Side-chain replacements in an antibody Fv modelled against an acyl-CoA thioesterase

The target was an acyl-CoA thioesterase from Nocardioides massiliensis, possibly a single domain of it: MIDVDLVQIHFASYFRWMDLAYSRLLADLGHPLPAILADGRGTPVVDAQCTYLSPVGLGDVVDVCSRVERHGRSSYIVRHDFEHAGRAVATGQVTHVWAVLDGSGAMSEPVPDWIAAAAHSTGAGVRA

The starting binder was an antibody Fv with these heavy and light variable domains: VH: EVQLQQSGPELVKPGASVKISCKASGYTFTNLEMNWMKQSPEKSLEWIGEIIELFGFITDNQKFKAKATLTVDKSSSTAYMQLKSLTSEDSAVYYCARGILDYWGQGTSVTVSS VL: DIVLTQSPASLAVSLGQRATISCRASESYGEYPSLYFQWYQQKPGQPPKVLIYAGDRLESGVPARFSGSGSGTDFSLNIHPVEEDDIAMYFCQQDNPEGMTFGGGTKLEIK

Folding the sequences together gives this model.
Amino acid sequence: MIDVDLVQIHFASYFRWMDLAYSRLLADLGHPLPAILADGRGTPVVDAQCTYLSPVGLGDVVDVCSRVERHGRSSYIVRHDFEHAGRAVATGQVTHVWAVLDGSGAMSEPVPDWIAAAAHSTGAGVRA
Amino acid sequence: EVQLQQSGPELVKPGASVKISCKASGYTFTNLEMNWMKQSPEKSLEWIGEIIELFGFITDNQKFKAKATLTVDKSSSTAYMQLKSLTSEDSAVYYCARGILDYWGQGTSVTVSS
Amino acid sequence: DIVLTQSPASLAVSLGQRATISCRASESYGEYPSLYFQWYQQKPGQPPKVLIYAGDRLESGVPARFSGSGSGTDFSLNIHPVEEDDIAMYFCQQDNPEGMTFGGGTKLEIK
């Protein structure tokens, strides 16, 4: 069941959009999620937040731009900027962990080069 | 303001245990990595381990595996490190720092003396 | 075990001059090893503060007179021009599969 307010989109829709945008980001970086999982790795979410700037209605087209903003040893933040008709309508951040999955559980390990490189390709430290 | 507030100094005897707290404020305490470091009196820094509560991810430096136990209480936004079977070699300042490495606690001095 | 060797252990530099601190890792990690290196400043009685991450990226709020460089297993922190506020301990750090490894530290003083 989709939970929609009478005058605006349900706030949870942005989290679904961030999840979809993340999957697209990984594929665009050349590392789609199914391939990551087949290699015995995962990217579990450990934090997600969204700030709503302007309301949008049903049927409005919302564009999202997503990027790796920053990383720690094993964690990284993906930022999502949402736009409607050229106006910022929301921003979101999702924190992921790079994890090795084996038969006994999961362990974090350093982010791979291509995540770390993605964080630096936009001058992320300057934009923060 | 983001802050990591650690518990106060500990003066203890050999063989005892201590539990150091690290309370986060000024941001949503989430399942970001919480790291723990030891700084000896000679100023060398050693990583003890990290904990990510939501999925039970704990990565320990093998040197500290039998010494330190890391836990998190999300309801109080507090991470804990318990040090056991203390010796004089455990006398140090202990720091927590979040996993993006941008904020460190103020440090907790532990002194083990007979 | 991975070891970071920092040199020198102590450095005295005149105001306005250049200070250079070196860090060598016993092993590199990743295809682009600089991505896994950080530099920290620690003043007496304070926790460490990150200056440089990913080898050469300046942390927000850090003066541009700090810079990082290096590749493979050899990395450097540069401070130019050195100011009185720069009197501190400096540490390098590498992210690796064993966790986080720190260098032994370098004390910077003004002569």

Nothing described here was measured; every structure and every effect on binding is a prediction. Residues are numbered sequentially along each chain, not by an antibody convention.

In the starting model, heavy-chain CDR-H2 covered a hydrophobic patch formed by the target's Pro44, Val46, Val97, Ala99 and Ala106. The target's Arg70–Ser75 segment met both chains, with its Arg73 held between heavy-chain Glu50 and light-chain CDR-L3. Light-chain CDR-L1 and CDR-L2 lay along the target's Pro110 and the helical stretch from Asp113 to His120. Each design was built on the current lead, the best sequence up to that point, and compared with it.

(1) Carrying heavy-chain Phe57→Trp in CDR-H2, the binder formed a predicted interaction that matched that of the starting sequence. The phenylalanine had rested on the target's Pro44, Ala99 and Ala106. The indole kept these partners and reached Met107 as well, while heavy-chain Phe55 lost touch with the target's Val45. The patch seemed to accommodate a larger ring without rewarding it, and the replacement was not retained.

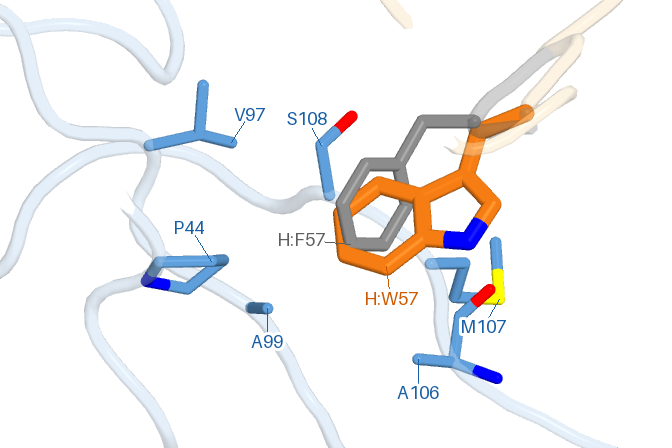
Heavy-chain Phe57→Trp beside the target's Pro44, Ala99, Ala106 and Met107, with the old side chain gray, the new one orange and target residues blue. In every panel, a dashed line is a polar contact in that particular model; some don't hold up in repeat predictions, and the text doesn't count them.

(2) The heavy-chain Gly99→Gln variant, altered in CDR-H3, was expected to bind more strongly than the current lead. Like the glycine, the glutamine only grazed the target's Gly72 and Ser75, so its own contacts did not explain the gain. Elsewhere, light-chain Leu35 acquired a backbone hydrogen bond to the target's His71, and light-chain Tyr36 and Tyr53 settled against the target's Ala116 and Arg70, respectively, although some other contacts lapsed. The added side chain may have adjusted how the two domains sat on the site. This design became the current lead.

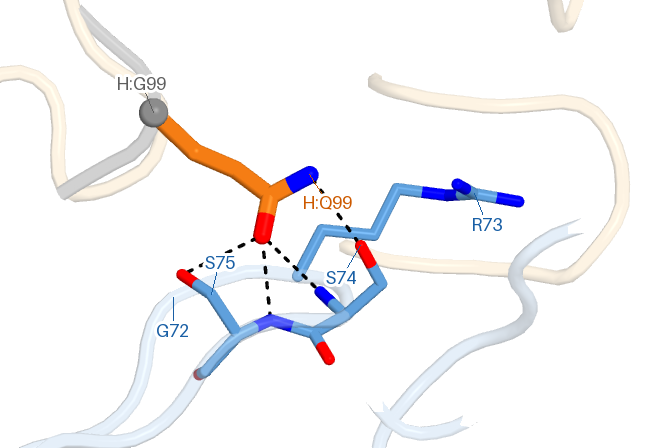
Heavy-chain Gly99→Gln with target residues Gly72 to Ser75.

(3) Judged against the current lead, the light-chain Tyr29→Leu variant had a far looser predicted hold on the target. This CDR-L1 tyrosine had lain against the target's Pro110, whereas leucine found no lasting partner. Backbone hydrogen bonds from light-chain Glu31 to the target's Asp113 and from light-chain Asn96 to its Arg73 also disappeared. Aromatic faces pair well with proline rings, and the shorter leucine probably could neither reach the proline nor support the neighbouring loops. The tyrosine was kept.

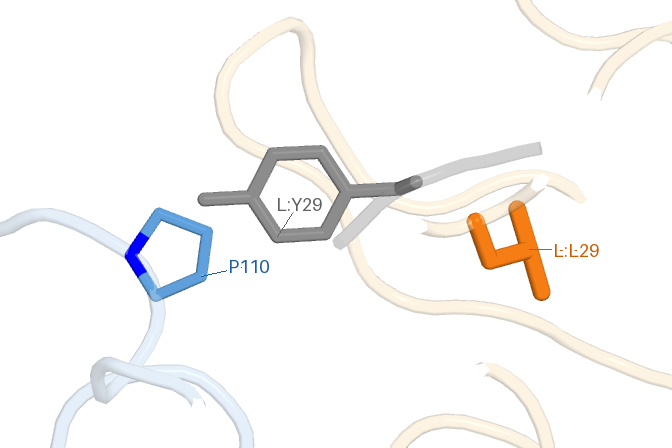
Light-chain Tyr29→Leu with the target's Pro110.

(4) Under heavy-chain Gln99→Ser, the computed affinity moved downward. The serine formed a hydrogen bond to the target's Ser75, which the glutamine had only brushed, so the contact gained did not account for the result. Since glutamine outperformed both glycine and serine, its length may have mattered more than that bond. It remained in the lead.

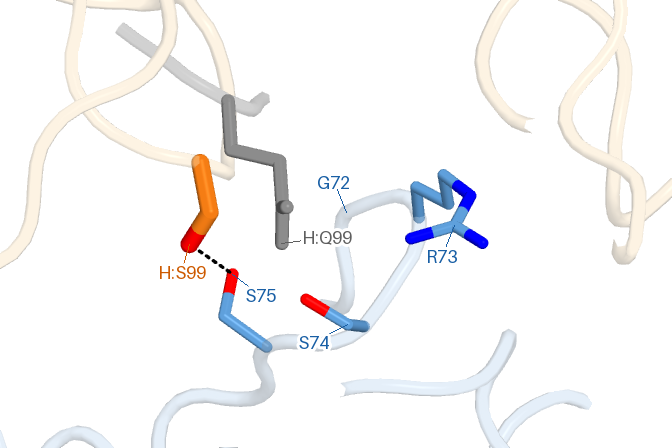
Heavy-chain Gln99→Ser with target residues Gly72 to Ser75.

(5) The predicted outcome of light-chain Arg57→Ile for engagement of the target was essentially no change. The CDR-L2 arginine had hydrogen-bonded to the target's His120 and to the backbone of His120 and Gly123, while lying against both residues and Ala124. Isoleucine gave up the hydrogen bonds but covered the same surface, suggesting that those bonds had added little, perhaps because water could replace them. The lead was unchanged.

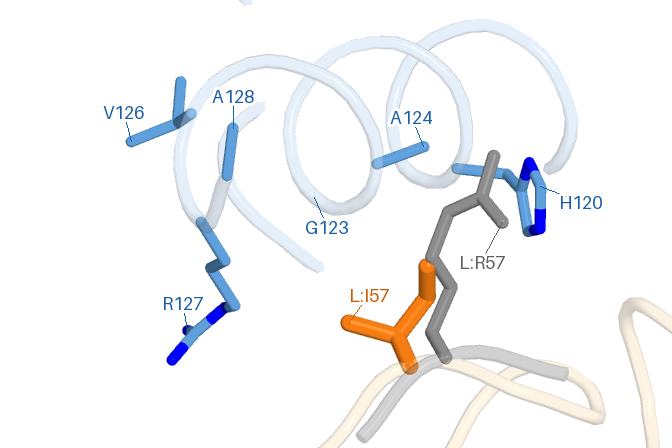
Light-chain Arg57→Ile near the target's His120, Gly123 and Ala124.

(6) Carrying light-chain Gly99→Asp, the binder was predicted to interact far more weakly than the current lead. This CDR-L3 glycine had used its backbone to hydrogen-bond to the target's Arg73. An acid might appear a natural partner for that arginine, but the variant could not be placed reliably on the target, leaving no new contacts to interpret. The loop may have needed the small size or backbone freedom of glycine, which was retained.

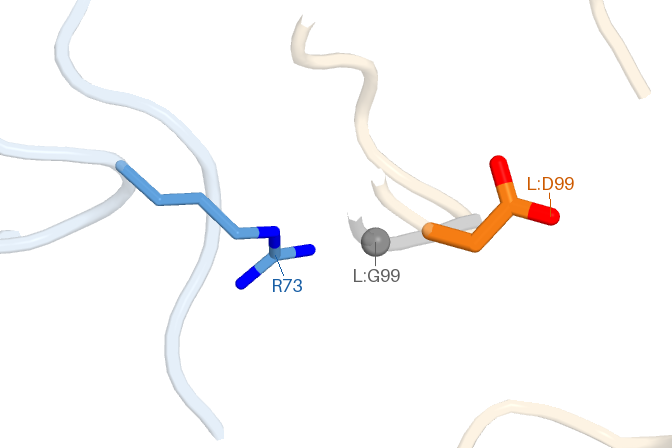
Light-chain Gly99→Asp with the target's Arg73.

(7) The heavy-chain Phe29→Trp variant was expected to bind on par with the current lead. Neither ring at this CDR-H1 position touched the target consistently, which probably explained the indifference. Contacts gained elsewhere, including a backbone hydrogen bond between light-chain Leu58 and the target's Ala124, brought no clear benefit. The replacement was set aside.

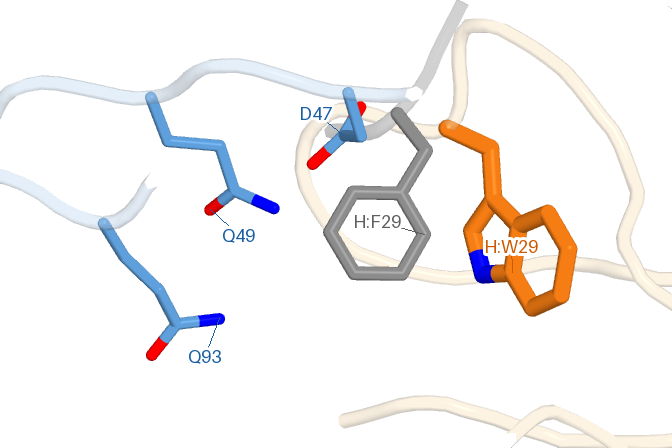
Heavy-chain Phe29→Trp with the target's Asp47, Gln49 and Gln93.

(8) With heavy-chain Phe55→Tyr and light-chain Gly99→Arg together, the modelled hold on the target was far looser than that of the current lead. The phenylalanine had covered the target's Pro44 and Val46, and the glycine had bonded to its Arg73, but the variant yielded no dependable binding arrangement. The earlier aspartate result cast suspicion on the loss of glycine, particularly as the new arginine would bring a like charge near the target's Arg73. However, the tyrosine was not tested alone, and its share remained unknown. Neither replacement was kept.

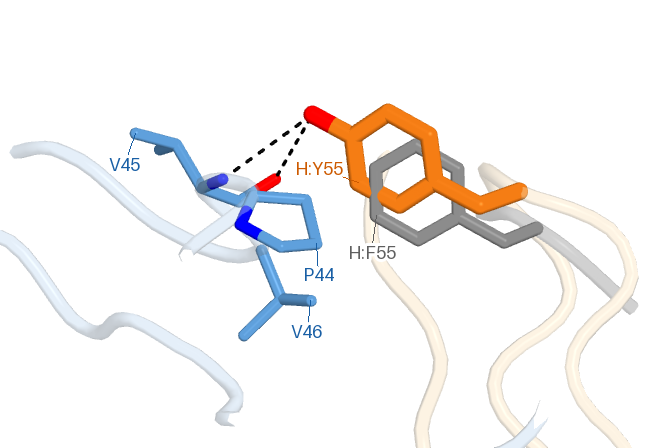
Heavy-chain Phe55→Tyr with the target's Pro44, Val45 and Val46.

(9) Under heavy-chain Phe57→Trp, now in the lead containing heavy-chain Gln99, the predicted affinity moved downward. Here the phenylalanine already reached the target's Ala99, Ala106 and Met107, and tryptophan added Pro44. The contacts offered no explanation for the decline. A replacement that had been neutral in design 1 thus became unfavourable in a slightly different background, and in neither did the extra bulk help. Phenylalanine stayed.

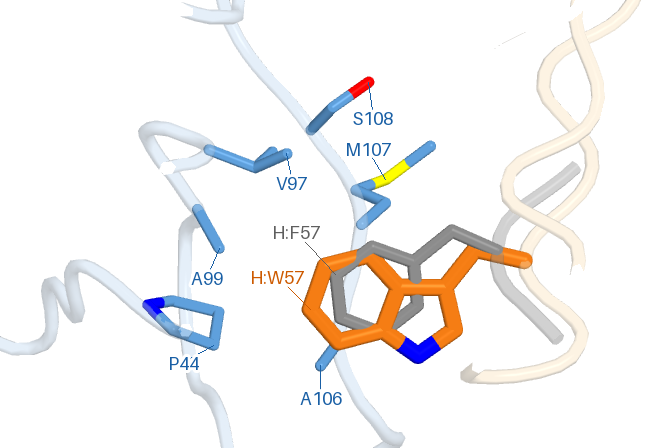
Heavy-chain Phe57→Trp with the target's Pro44, Val97, Ala99, Ala106, Met107 and Ser108.

(10) The computed outcome of heavy-chain Ile100→Phe for engagement of the target was an improvement. The CDR-H3 isoleucine had touched the target's Arg70 and Gly72, and the phenyl ring extended this coverage to His71 and Ile77. A broad, flat side chain plausibly fitted better along the arginine while reaching the nonpolar isoleucine. Heavy-chain Leu32 and Phe57 also gained contact with the target's Thr95 and Val97, respectively, and light-chain Pro97 met its Pro110. This design became the current lead.

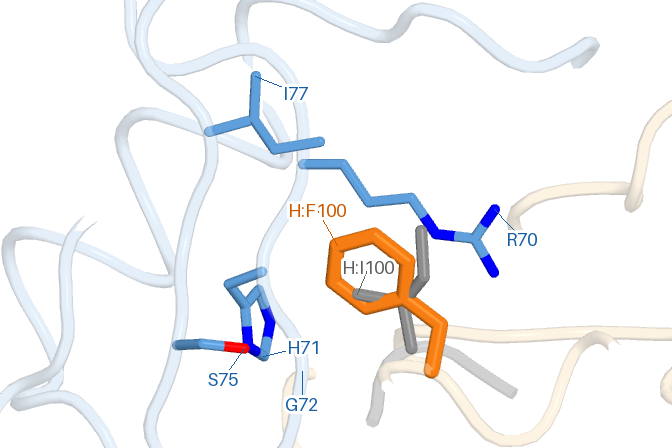
Heavy-chain Ile100→Phe with the target's Arg70, His71, Gly72, Ser75 and Ile77.

(11) Carrying light-chain Gly30→Ser in CDR-L1, the binder matched the current lead in predicted strength. The glycine had scarcely reached the target's Asp113, and serine supplied a hydrogen bond to it. Meanwhile, light-chain Tyr29 slipped off the target's Pro110, so gain and loss may have cancelled. The mildness of this result also suggested that the proline contact alone had not explained the large decline in design 3. The serine was not adopted.

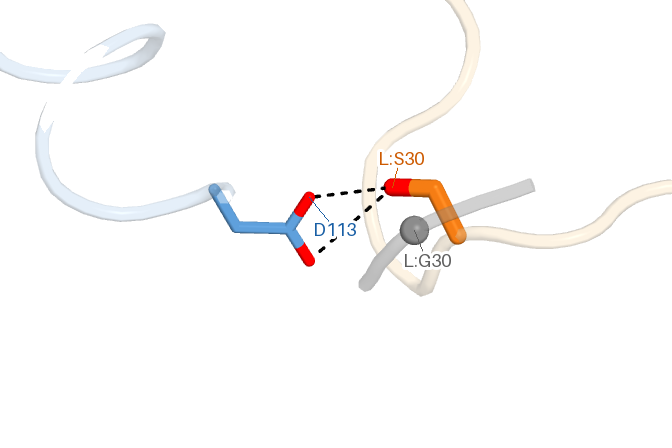
Light-chain Gly30→Ser with the target's Asp113.

(12) The light-chain Tyr36→Trp variant was expected to show binding comparable to that of the current lead. This CDR-L1 tyrosine had hydrogen-bonded to the target's Asp113 and to the backbone of Val111 and Asp113. Tryptophan kept a bond to Asp113 and exchanged the backbone bonds for packing against His71, Val111 and Ala116. The salt bridge from heavy-chain Glu50 to the target's Arg73 was lost. The trade appeared roughly even, and tyrosine was retained.

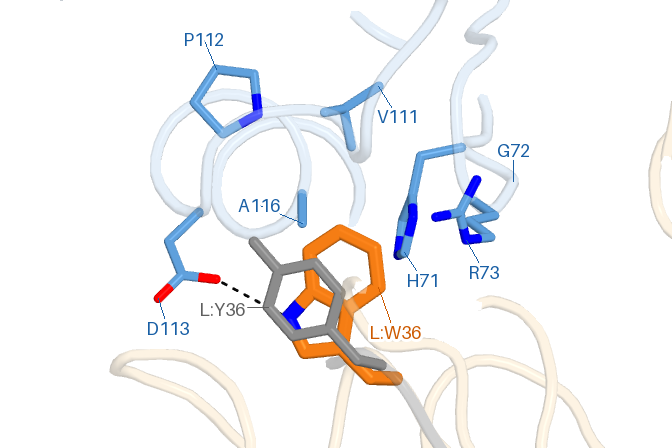
Light-chain Tyr36→Trp among the target's His71, Val111, Asp113 and Ala116.

(13) With heavy-chain Leu54→Ala and light-chain Arg57→Ile combined, the predicted hold on the target was firmer than that of the current lead. The CDR-H2 alanine still touched the target's Val46, as leucine had. The isoleucine traded a hydrogen bond to the backbone of the target's His120 for packing that took in Gly123 as well. Heavy-chain Phe57 regained the target's Pro44, although other heavy-chain contacts with its Val45, Val46 and Thr95 lapsed. The isoleucine had been neutral in design 5, hinting that the smaller residue helped CDR-H2 settle. Yet the background had changed and alanine was never tested alone, so the gain could be assigned only to the pair. Both entered the lead.

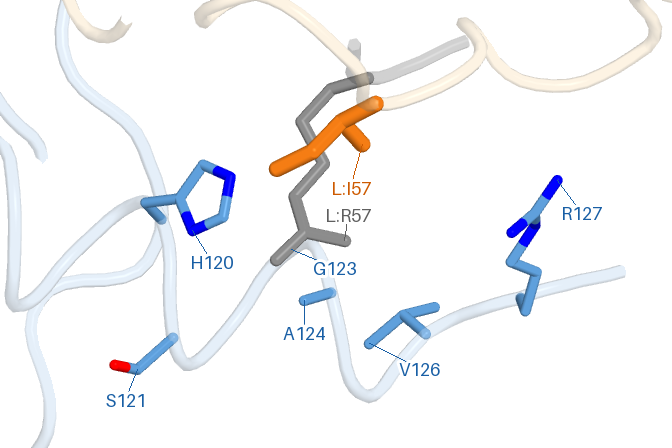
Light-chain Arg57→Ile near the target's His120, Gly123 and Ala124.

(14) Under heavy-chain Phe55→Leu, the modelled affinity did not move appreciably. Leucine preserved the ring's contacts with the target's Pro44 and Val46 and added Val97. Heavy-chain Phe57 lost the target's Pro44, and heavy-chain Glu50 its hydrogen bond to the target's Ser74. The position appeared to be served equally by aliphatic and aromatic hydrophobic surface, and the lead stood.

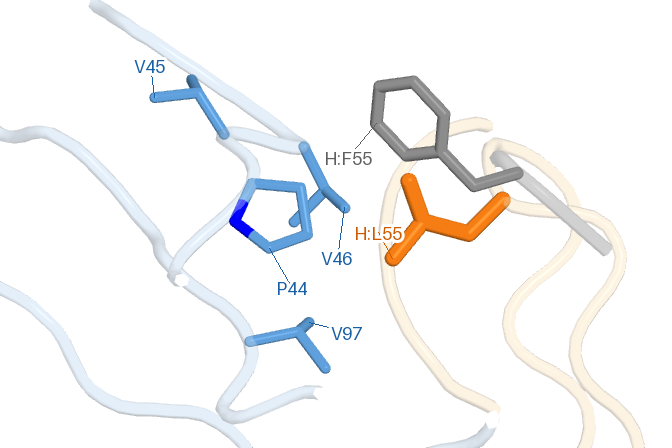
Heavy-chain Phe55→Leu with the target's Pro44, Val45, Val46 and Val97.

The best binder overall was design 13, which carried heavy-chain Leu54→Ala, Gly99→Gln and Ile100→Phe together with light-chain Arg57→Ile. It was predicted to bind far more strongly than the starting Fv, and its interface was modelled with confidence.

Its sequence was: VH: EVQLQQSGPELVKPGASVKISCKASGYTFTNLEMNWMKQSPEKSLEWIGEIIEAFGFITDNQKFKAKATLTVDKSSSTAYMQLKSLTSEDSAVYYCARQFLDYWGQGTSVTVSS VL: DIVLTQSPASLAVSLGQRATISCRASESYGEYPSLYFQWYQQKPGQPPKVLIYAGDILESGVPARFSGSGSGTDFSLNIHPVEEDDIAMYFCQQDNPEGMTFGGGTKLEIK

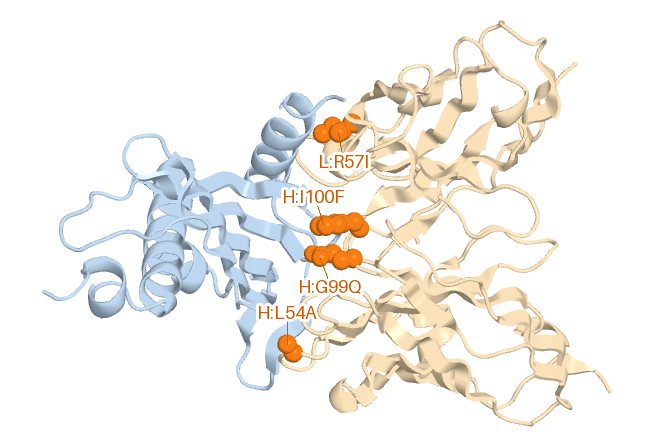
The final complex, with the target pale blue, the binder pale orange and the side chains that differ from the start shown as orange spheres.

Taken together, the predictions favoured an aromatic ring at heavy-chain position 100, spanning the target's Arg70 to Gly72 and Ile77, and glutamine at heavy-chain position 99, which bonded to the target's Ser75 in the final model. The hydrophobic patch around the target's Pro44, Val46 and Val97 suited nonpolar side chains of moderate size: phenylalanine at heavy-chain position 57 and phenylalanine or leucine at 55. Alanine at heavy-chain position 54 was favoured in combination with light-chain isoleucine 57, against the target's His120.

The target's Arg73 was held by heavy-chain Glu50 and by the CDR-L3 backbone, where light-chain position 99 was best left as glycine. The stretch from the target's Pro110 to Asp113 favoured tyrosine at light-chain position 29 and an aromatic hydrogen-bond donor, tyrosine or tryptophan, at light-chain position 36. The predictions argued against charged replacements for the CDR-L3 glycine, leucine at light-chain position 29, tryptophan at heavy-chain position 57, and shortening heavy-chain Gln99 to serine for the sake of a hydrogen bond.